Mutating a nanobody against a Stenotrophomonas protein

The target is a polyhydroxyalkanoic acid system family protein from Stenotrophomonas, or possibly one domain of it: MSRLDIRHDHTHSPDVARSVIQEMVAKLGNSFPLKTEWVGDVLNFSGTGVKGLIELIPGQVHVTANLSFPASLMEDRVHGEIQRVLQEKLA

The starting nanobody, numbered sequentially rather than by an antibody scheme, is: QVQLVESGGGSVQAGGSLRLSCAASGYISSIYIMGWFRQAPGKEREGVAALIILIGKTYYADSVKGRFTVSLDNAKNTVYLQMNSLKPEDTALYYCAAGVDSDGRRIPPDGFGYWGQGTQVTVSA

Modelled complex:
Amino acid sequence: MSRLDIRHDHTHSPDVARSVIQEMVAKLGNSFPLKTEWVGDVLNFSGTGVKGLIELIPGQVHVTANLSFPASLMEDRVHGEIQRVLQEKLA
Amino acid sequence: QVQLVESGGGSVQAGGSLRLSCAASGYISSIYIMGWFRQAPGKEREGVAALIILIGKTYYADSVKGRFTVSLDNAKNTVYLQMNSLKPEDTALYYCAAGVDSDGRRIPPDGFGYWGQGTQVTVSA
């Protein structure tokens, strides 16, 4: 089992951050079918060996997730995609 | 309430092939994902291959990619693991496992909750 823990600072509005996070998780769903649910400023996601959450904090996005088989097979790819999207869309 | 029974294990020389079967029974409409795992003596159990039932998406460990193929026969409610070009390193007890969608809403499960008893595969040099 592998664990992701990513904190990304940004200067965007909460609405922009929320939109970027929704788009990011939708794209991850192409590799791993995922269920998602917003509870306040937290997006929970799970399925296909992925369980995690994304918290919207003022000026920061915090992503945590546990990866097990089969998603653990693509840990580096998942980690890189999350960082790439955050860096490109929430600079 | 899912039962899984593996079969097809045995002994083979390196370079040979085997096909494992996993027959599912019980509440099989709840099965979201089927997986094959293996455990060699003195090692931790590892995931080998998986198949998401309704969409047919497959996943393979790097150590078996290109040699092993997972497939489904819906008519028999049976998942297969075709193992080609077998190596002594593939020697292990092979398990079938199922992850179920307990809500019946096609929600991806967190993991594999049902397991078979295992079938032994032995590959001699």

Every structure here, and every gain, loss or tie, is a computed estimate rather than a measurement.

What happens when the nanobody takes Y32→F, Y59→G and I107→L together? Y32 in CDR1 rests on target P33, and I107 in CDR3 on target K35. Y59 in CDR2 lies against target P70 and M74 and hydrogen-bonds to the target backbone at S31. Computed binding holds level, so the starting design remains the parent. The mutant docks differently, however: F32 meets target M74 and R77, G59 grazes target F69 and L73, and L107 reaches target F32, R77, V78 and E81. The tie therefore says little about these mutations in the original pose.

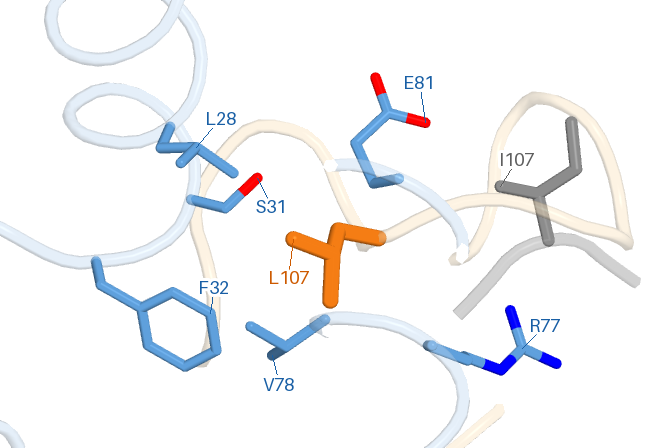
I107→L near target F32, R77, V78 and E81, with the old binder overlaid on the new pose; close-ups show old side chains in gray, new ones in orange and target residues in blue. Here and below, any dashes link polar atoms that lie close in one sampled model; some don't hold up in repeat predictions, and the text doesn't count them.

How does the parent respond to K57→A, P108→S and D110→S? K57 in CDR2 touches target S31. In CDR3, P108 sits against target P33, L34 and G47, while D110 brushes target S46, G47 and G49. Predicted binding is weaker, and the mutant cannot be placed reliably. Smaller side chains may give up contact, and serine loosens a backbone that proline restrained, but no single mutation can be blamed.

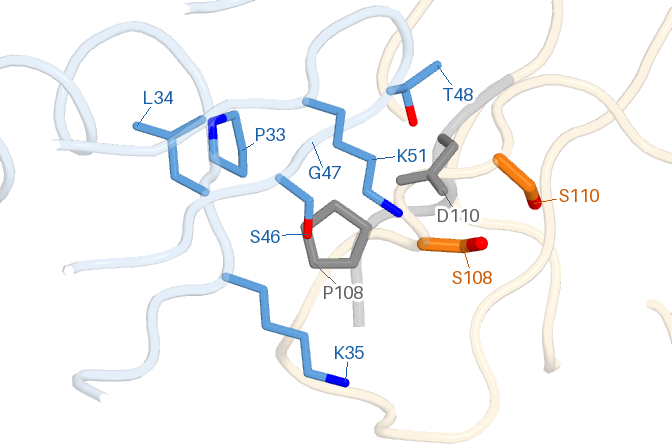
P108→S and D110→S beside target P33, L34, S46 and G47.

What about I107→E, P108→T and D110→Y, all in the CDR3 stretch facing target K35, P33 and G47? The mutant ranks worse and has no dependable pose. Glutamate could in principle pair with the target's lysine, but any such benefit fails to show in a loop that also loses a proline and gains a bulky ring.

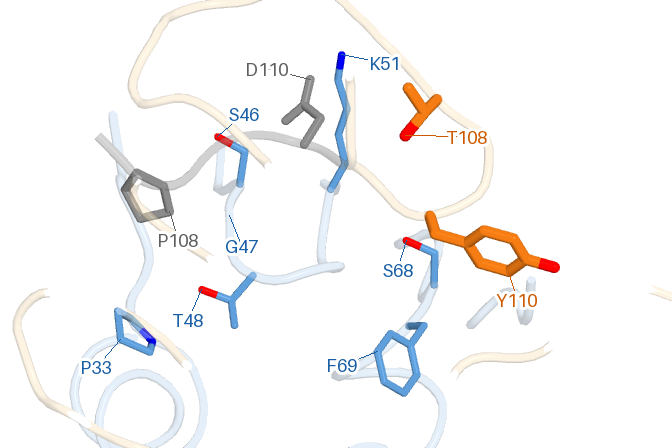
D110→Y and P108→T overlaid on the parent's pose, near target P33, S46, G47 and T48.

Suppose the mutations are Y32→S, P108→T and F112→V. Y32 and P108 both touch target P33, and F112 in CDR3 lies against target F69; what follows? Computed binding goes down, with the placement uncertain. All three mutations remove rings from nonpolar contacts, which plausibly costs packing, though their effects cannot be separated.

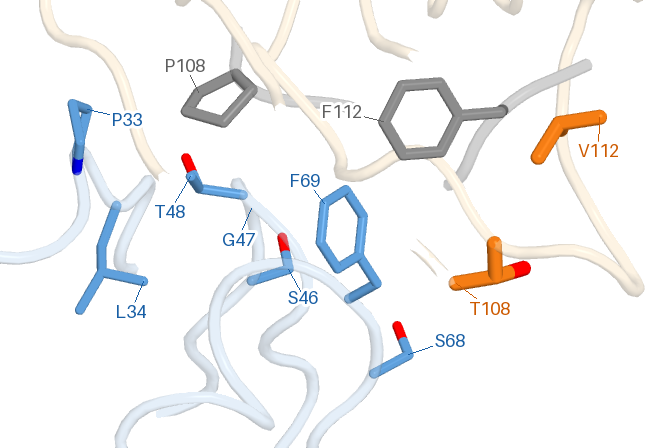
P108→T and F112→V overlaid on the parent's pose, near target P33, G47, T48 and F69.

What does P108→G do alone, at the contact with target P33, L34 and G47? It is computed to be unfavorable, and no clear pose emerges. Proline probably both supplies a compact nonpolar surface and shapes the loop, where neighboring P109 makes a backbone hydrogen bond with target T48. Glycine offers neither service, and serine and threonine would be imperfect substitutes too.

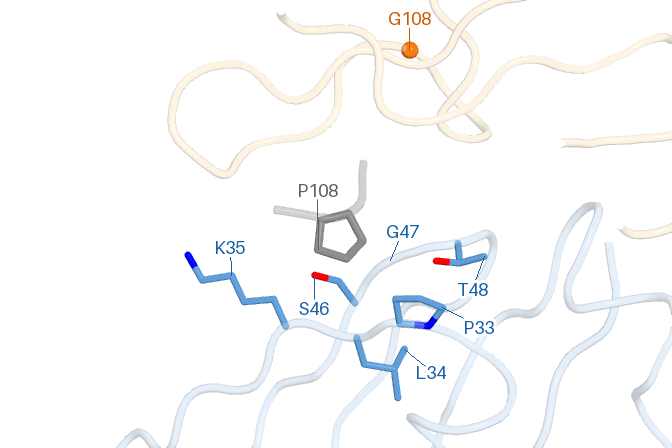
P108→G overlaid on the parent's pose, facing target P33, L34 and G47.

How do I55→V, Y59→Q and P108→T fare together? I55 in CDR2 only skims target P33, Y59 covers target P70 and M74, and P108 adjoins the target loop at P33 and L34. Predicted binding weakens, leaving the pose unresolved. Polar glutamine may suit its nonpolar neighbors poorly, but losing the proline could be explanation enough.

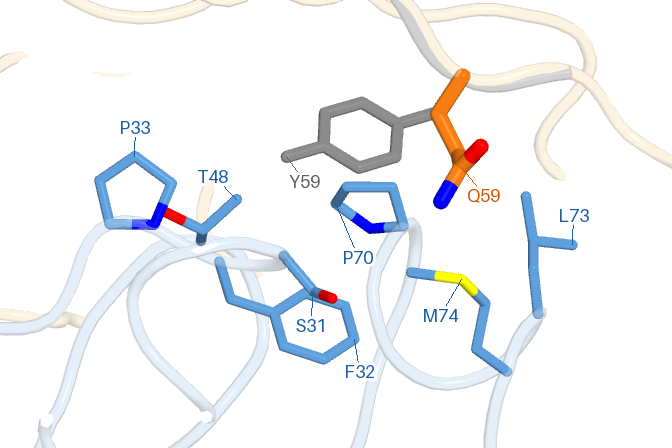
Y59→Q overlaid on the parent's pose, near target S31, P70 and M74.

What is the effect of Y59→F, which removes the hydroxyl bonded to the backbone of target S31? The mutant ranks about level with the parent and is not kept. F59 retains the contacts with target P70 and M74 and adds target F32. The hydrogen bond appears dispensable, perhaps because nonpolar packing makes up for it.

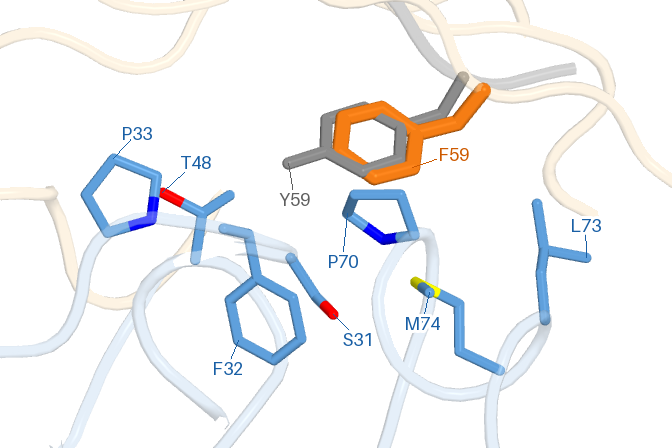
Y59→F among target S31, F32, P70 and M74.

Next, what does K57→T do where the lysine touches target S31? Computed binding falls, and the model settles on no trustworthy arrangement. Threonine is short, branched and uncharged, so it may not reach the target helix as lysine does.

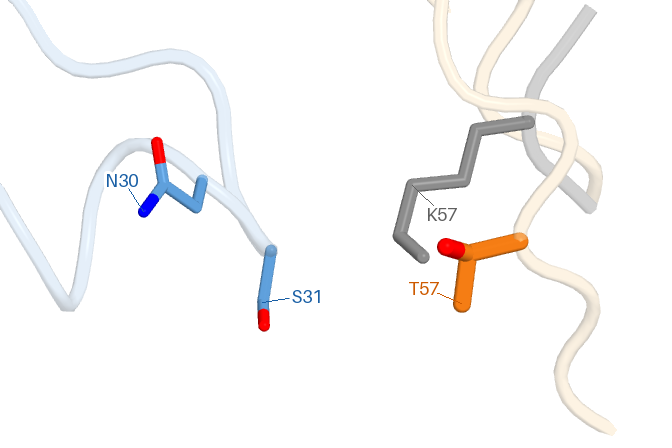
K57→T beside target N30 and S31.

What comes of Y32→I, A50→V and I52→Q? Y32 and I52 both contact target P33, while A50 in CDR2 lies against target F69 and P70. Predicted binding is much weaker, with no reliable pose. Valine may crowd a space that fits alanine, and glutamine brings a polar group to a nonpolar contact. Either, or the lost tyrosine ring, could contribute.

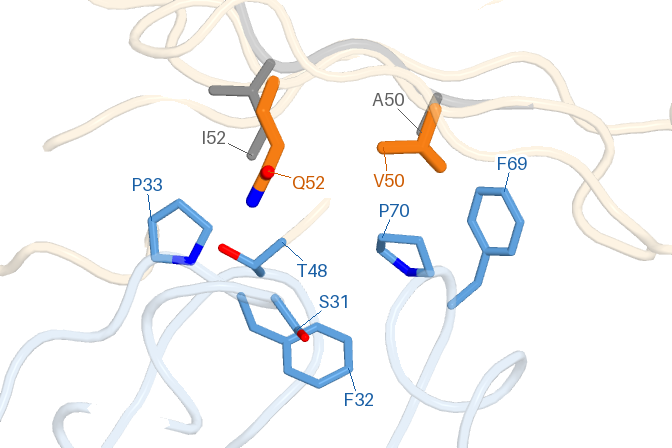
A50→V and I52→Q overlaid on the parent's pose, near target P33, F69 and P70.

Now take I55→L, I107→R and D110→L. I55 lightly touches target P33, I107 leans on target K35, and D110 skirts target S46, G47 and G49; how does this mutant compare? Computed binding is about unchanged, and the parent stays. The pose shifts: L55 has no consistent partner, R107 lies near the like charge of target K27, and L110 contacts target L28 and E81 while its backbone hydrogen-bonds to target S31. New packing may offset repulsion, but in a different interface.

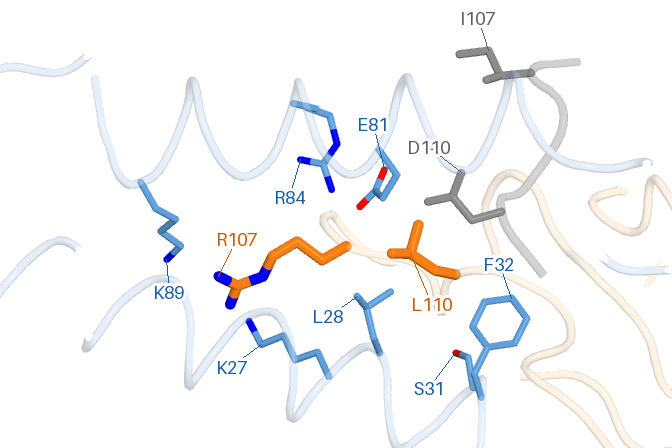
D110→L and I107→R near target K27, L28, S31 and E81, with the old binder overlaid on the new pose.

What if Y32, resting on target P33, undergoes Y32→P alone? The mutation is computed to be unfavorable, and the docking becomes uncertain. Proline lacks the broad aromatic face and may also bend CDR1.

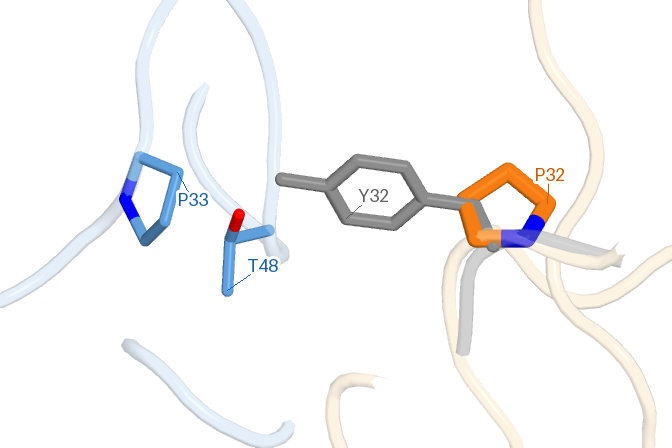
Y32→P overlaid on the parent's pose, near target P33 and T48.

How does I107→W play out against target K35? It ranks worse, without a well-defined pose. An aromatic ring can lie favorably along a lysine, but tryptophan's double ring may be too large or awkwardly shaped here.

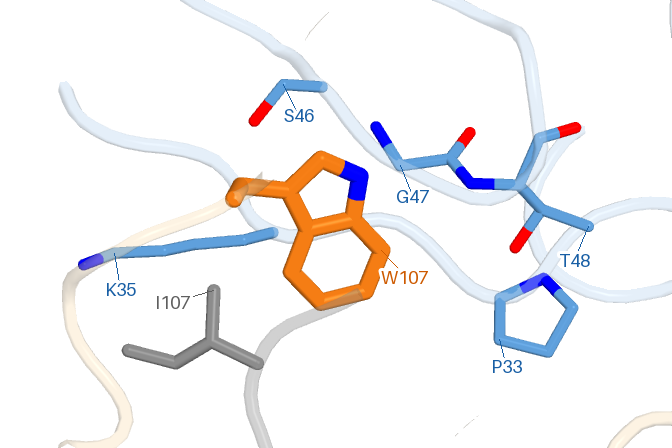
I107→W overlaid on the parent's pose, near target P33, K35 and S46.

And Y59→M, where the tyrosine meets target S31, P70 and M74? Predicted binding is weaker, and the mutant's position is unclear. Since phenylalanine ties without the hydrogen bond, nonpolar character alone is apparently insufficient. Methionine's slender, flexible chain may fill the space less well.

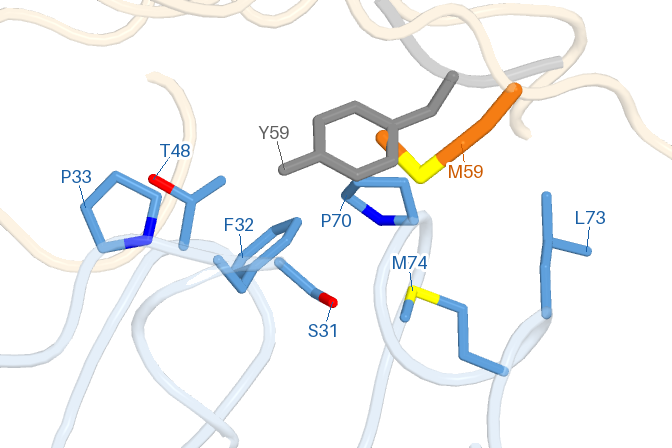
Y59→M among target S31, F32, P70 and M74.

What does K57→F bring to the contact with target S31? Computed binding goes down, and no convincing pose is found. Both a short polar residue and a large nonpolar one now lose to lysine, suggesting that its flexible length or its charge matters.

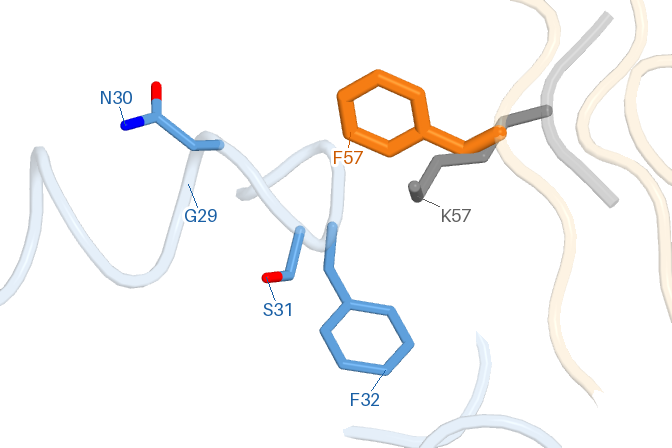
K57→F beside target N30, S31 and F32.

How does I107→Y fare, replacing the isoleucine against target K35? Predicted binding is stronger, and this mutant becomes the parent. Y107 makes no consistent target contact in this model, so the contacts do not explain the gain. Given the tryptophan result, aromatic bulk alone does not either.

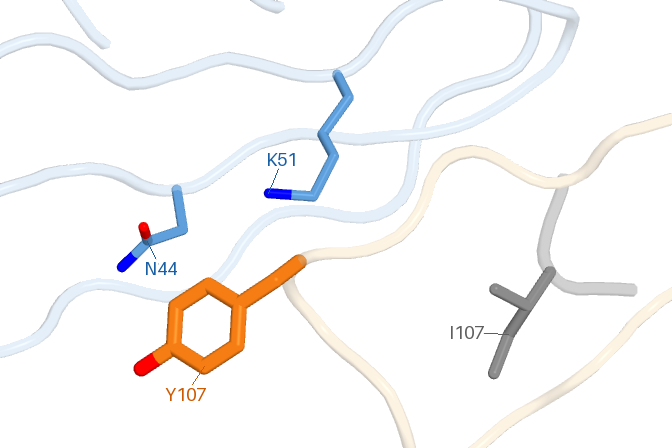
I107→Y near target N44 and K51, with the old binder overlaid on the new pose.

With Y107 in place, what does K57→S do at target S31? The mutant ranks far worse and cannot be positioned with confidence. Serine could form a hydrogen bond but has neither lysine's reach nor its charge, in keeping with the other replacements here.

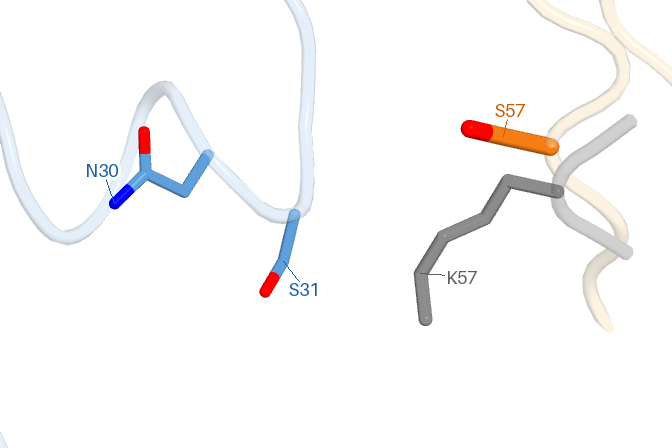
K57→S beside target N30 and S31.

What results from adding Y59→L, D101→G and D103→E to the Y107 parent? Y59 contacts target S31, P70 and M74, while neither CDR3 aspartate has a regular target partner. Computed binding goes up sharply, and all three mutations are kept. L59 gives up the hydrogen bond and nestles against target F32, P70 and M74, while G101 and E103 still make no lasting contact. Elsewhere, nanobody I33 gains target T48, I52 gains target F32, and I55 closes on target P33. Branched leucine may let the surfaces fit more closely than an aromatic ring or methionine does. The CDR3 mutations could also reshape their loop, so the credit belongs to the set.

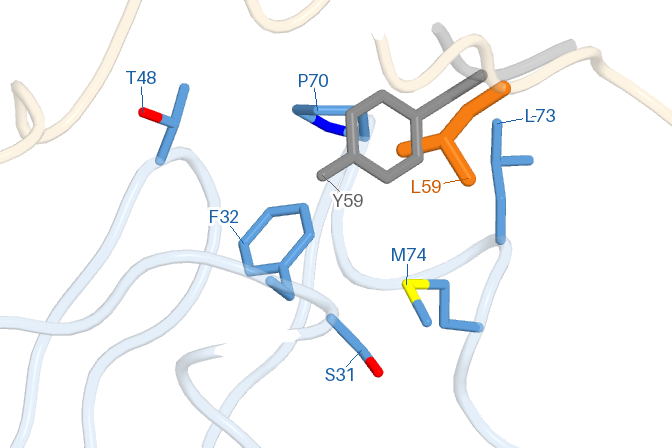
Y59→L among target F32, P70 and M74.

The best design overall carries Y59→L, D101→G, D103→E and I107→Y. It ranks far better than the start, with a moderately confident predicted interface: QVQLVESGGGSVQAGGSLRLSCAASGYISSIYIMGWFRQAPGKEREGVAALIILIGKTLYADSVKGRFTVSLDNAKNTVYLQMNSLKPEDTALYYCAAGVGSEGRRYPPDGFGYWGQGTQVTVSA

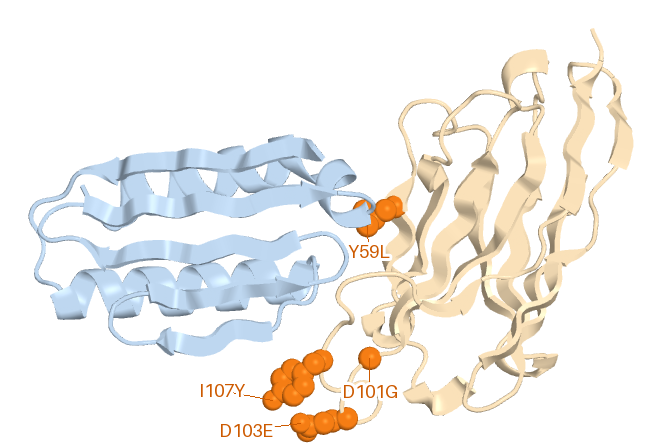
The whole final complex, with the target pale blue, the binder pale orange and side chains that differ from the start as orange spheres.

What, then, does this target want? The predictions favor nonpolar cover over its F32, P33, F69, P70 and M74. Nanobody Y32, I52 and I55 meet target P33, while F37, A50 and F112 meet target F69, and I33 touches target T48 and P70. Of these, only position 32 is tested alone, where tyrosine beats proline. Position 59 appears to need a well-fitting nonpolar side chain more than a hydrogen bond: leucine features in the best design, phenylalanine matches tyrosine, and methionine falls short.

In CDR3, the predictions favor proline at 108, beside the backbone hydrogen bonds that P109 and D110 make with target T48 and G49 in the final model. They favor tyrosine at 107, which in that model does lie against target K35. They also favor lysine at 57, touching target S31 and M74, despite the like charge of target R77 nearby. Avoid replacing K57 or P108, since every such mutant ranks worse, and avoid proline at 32, methionine at 59 and tryptophan at 107.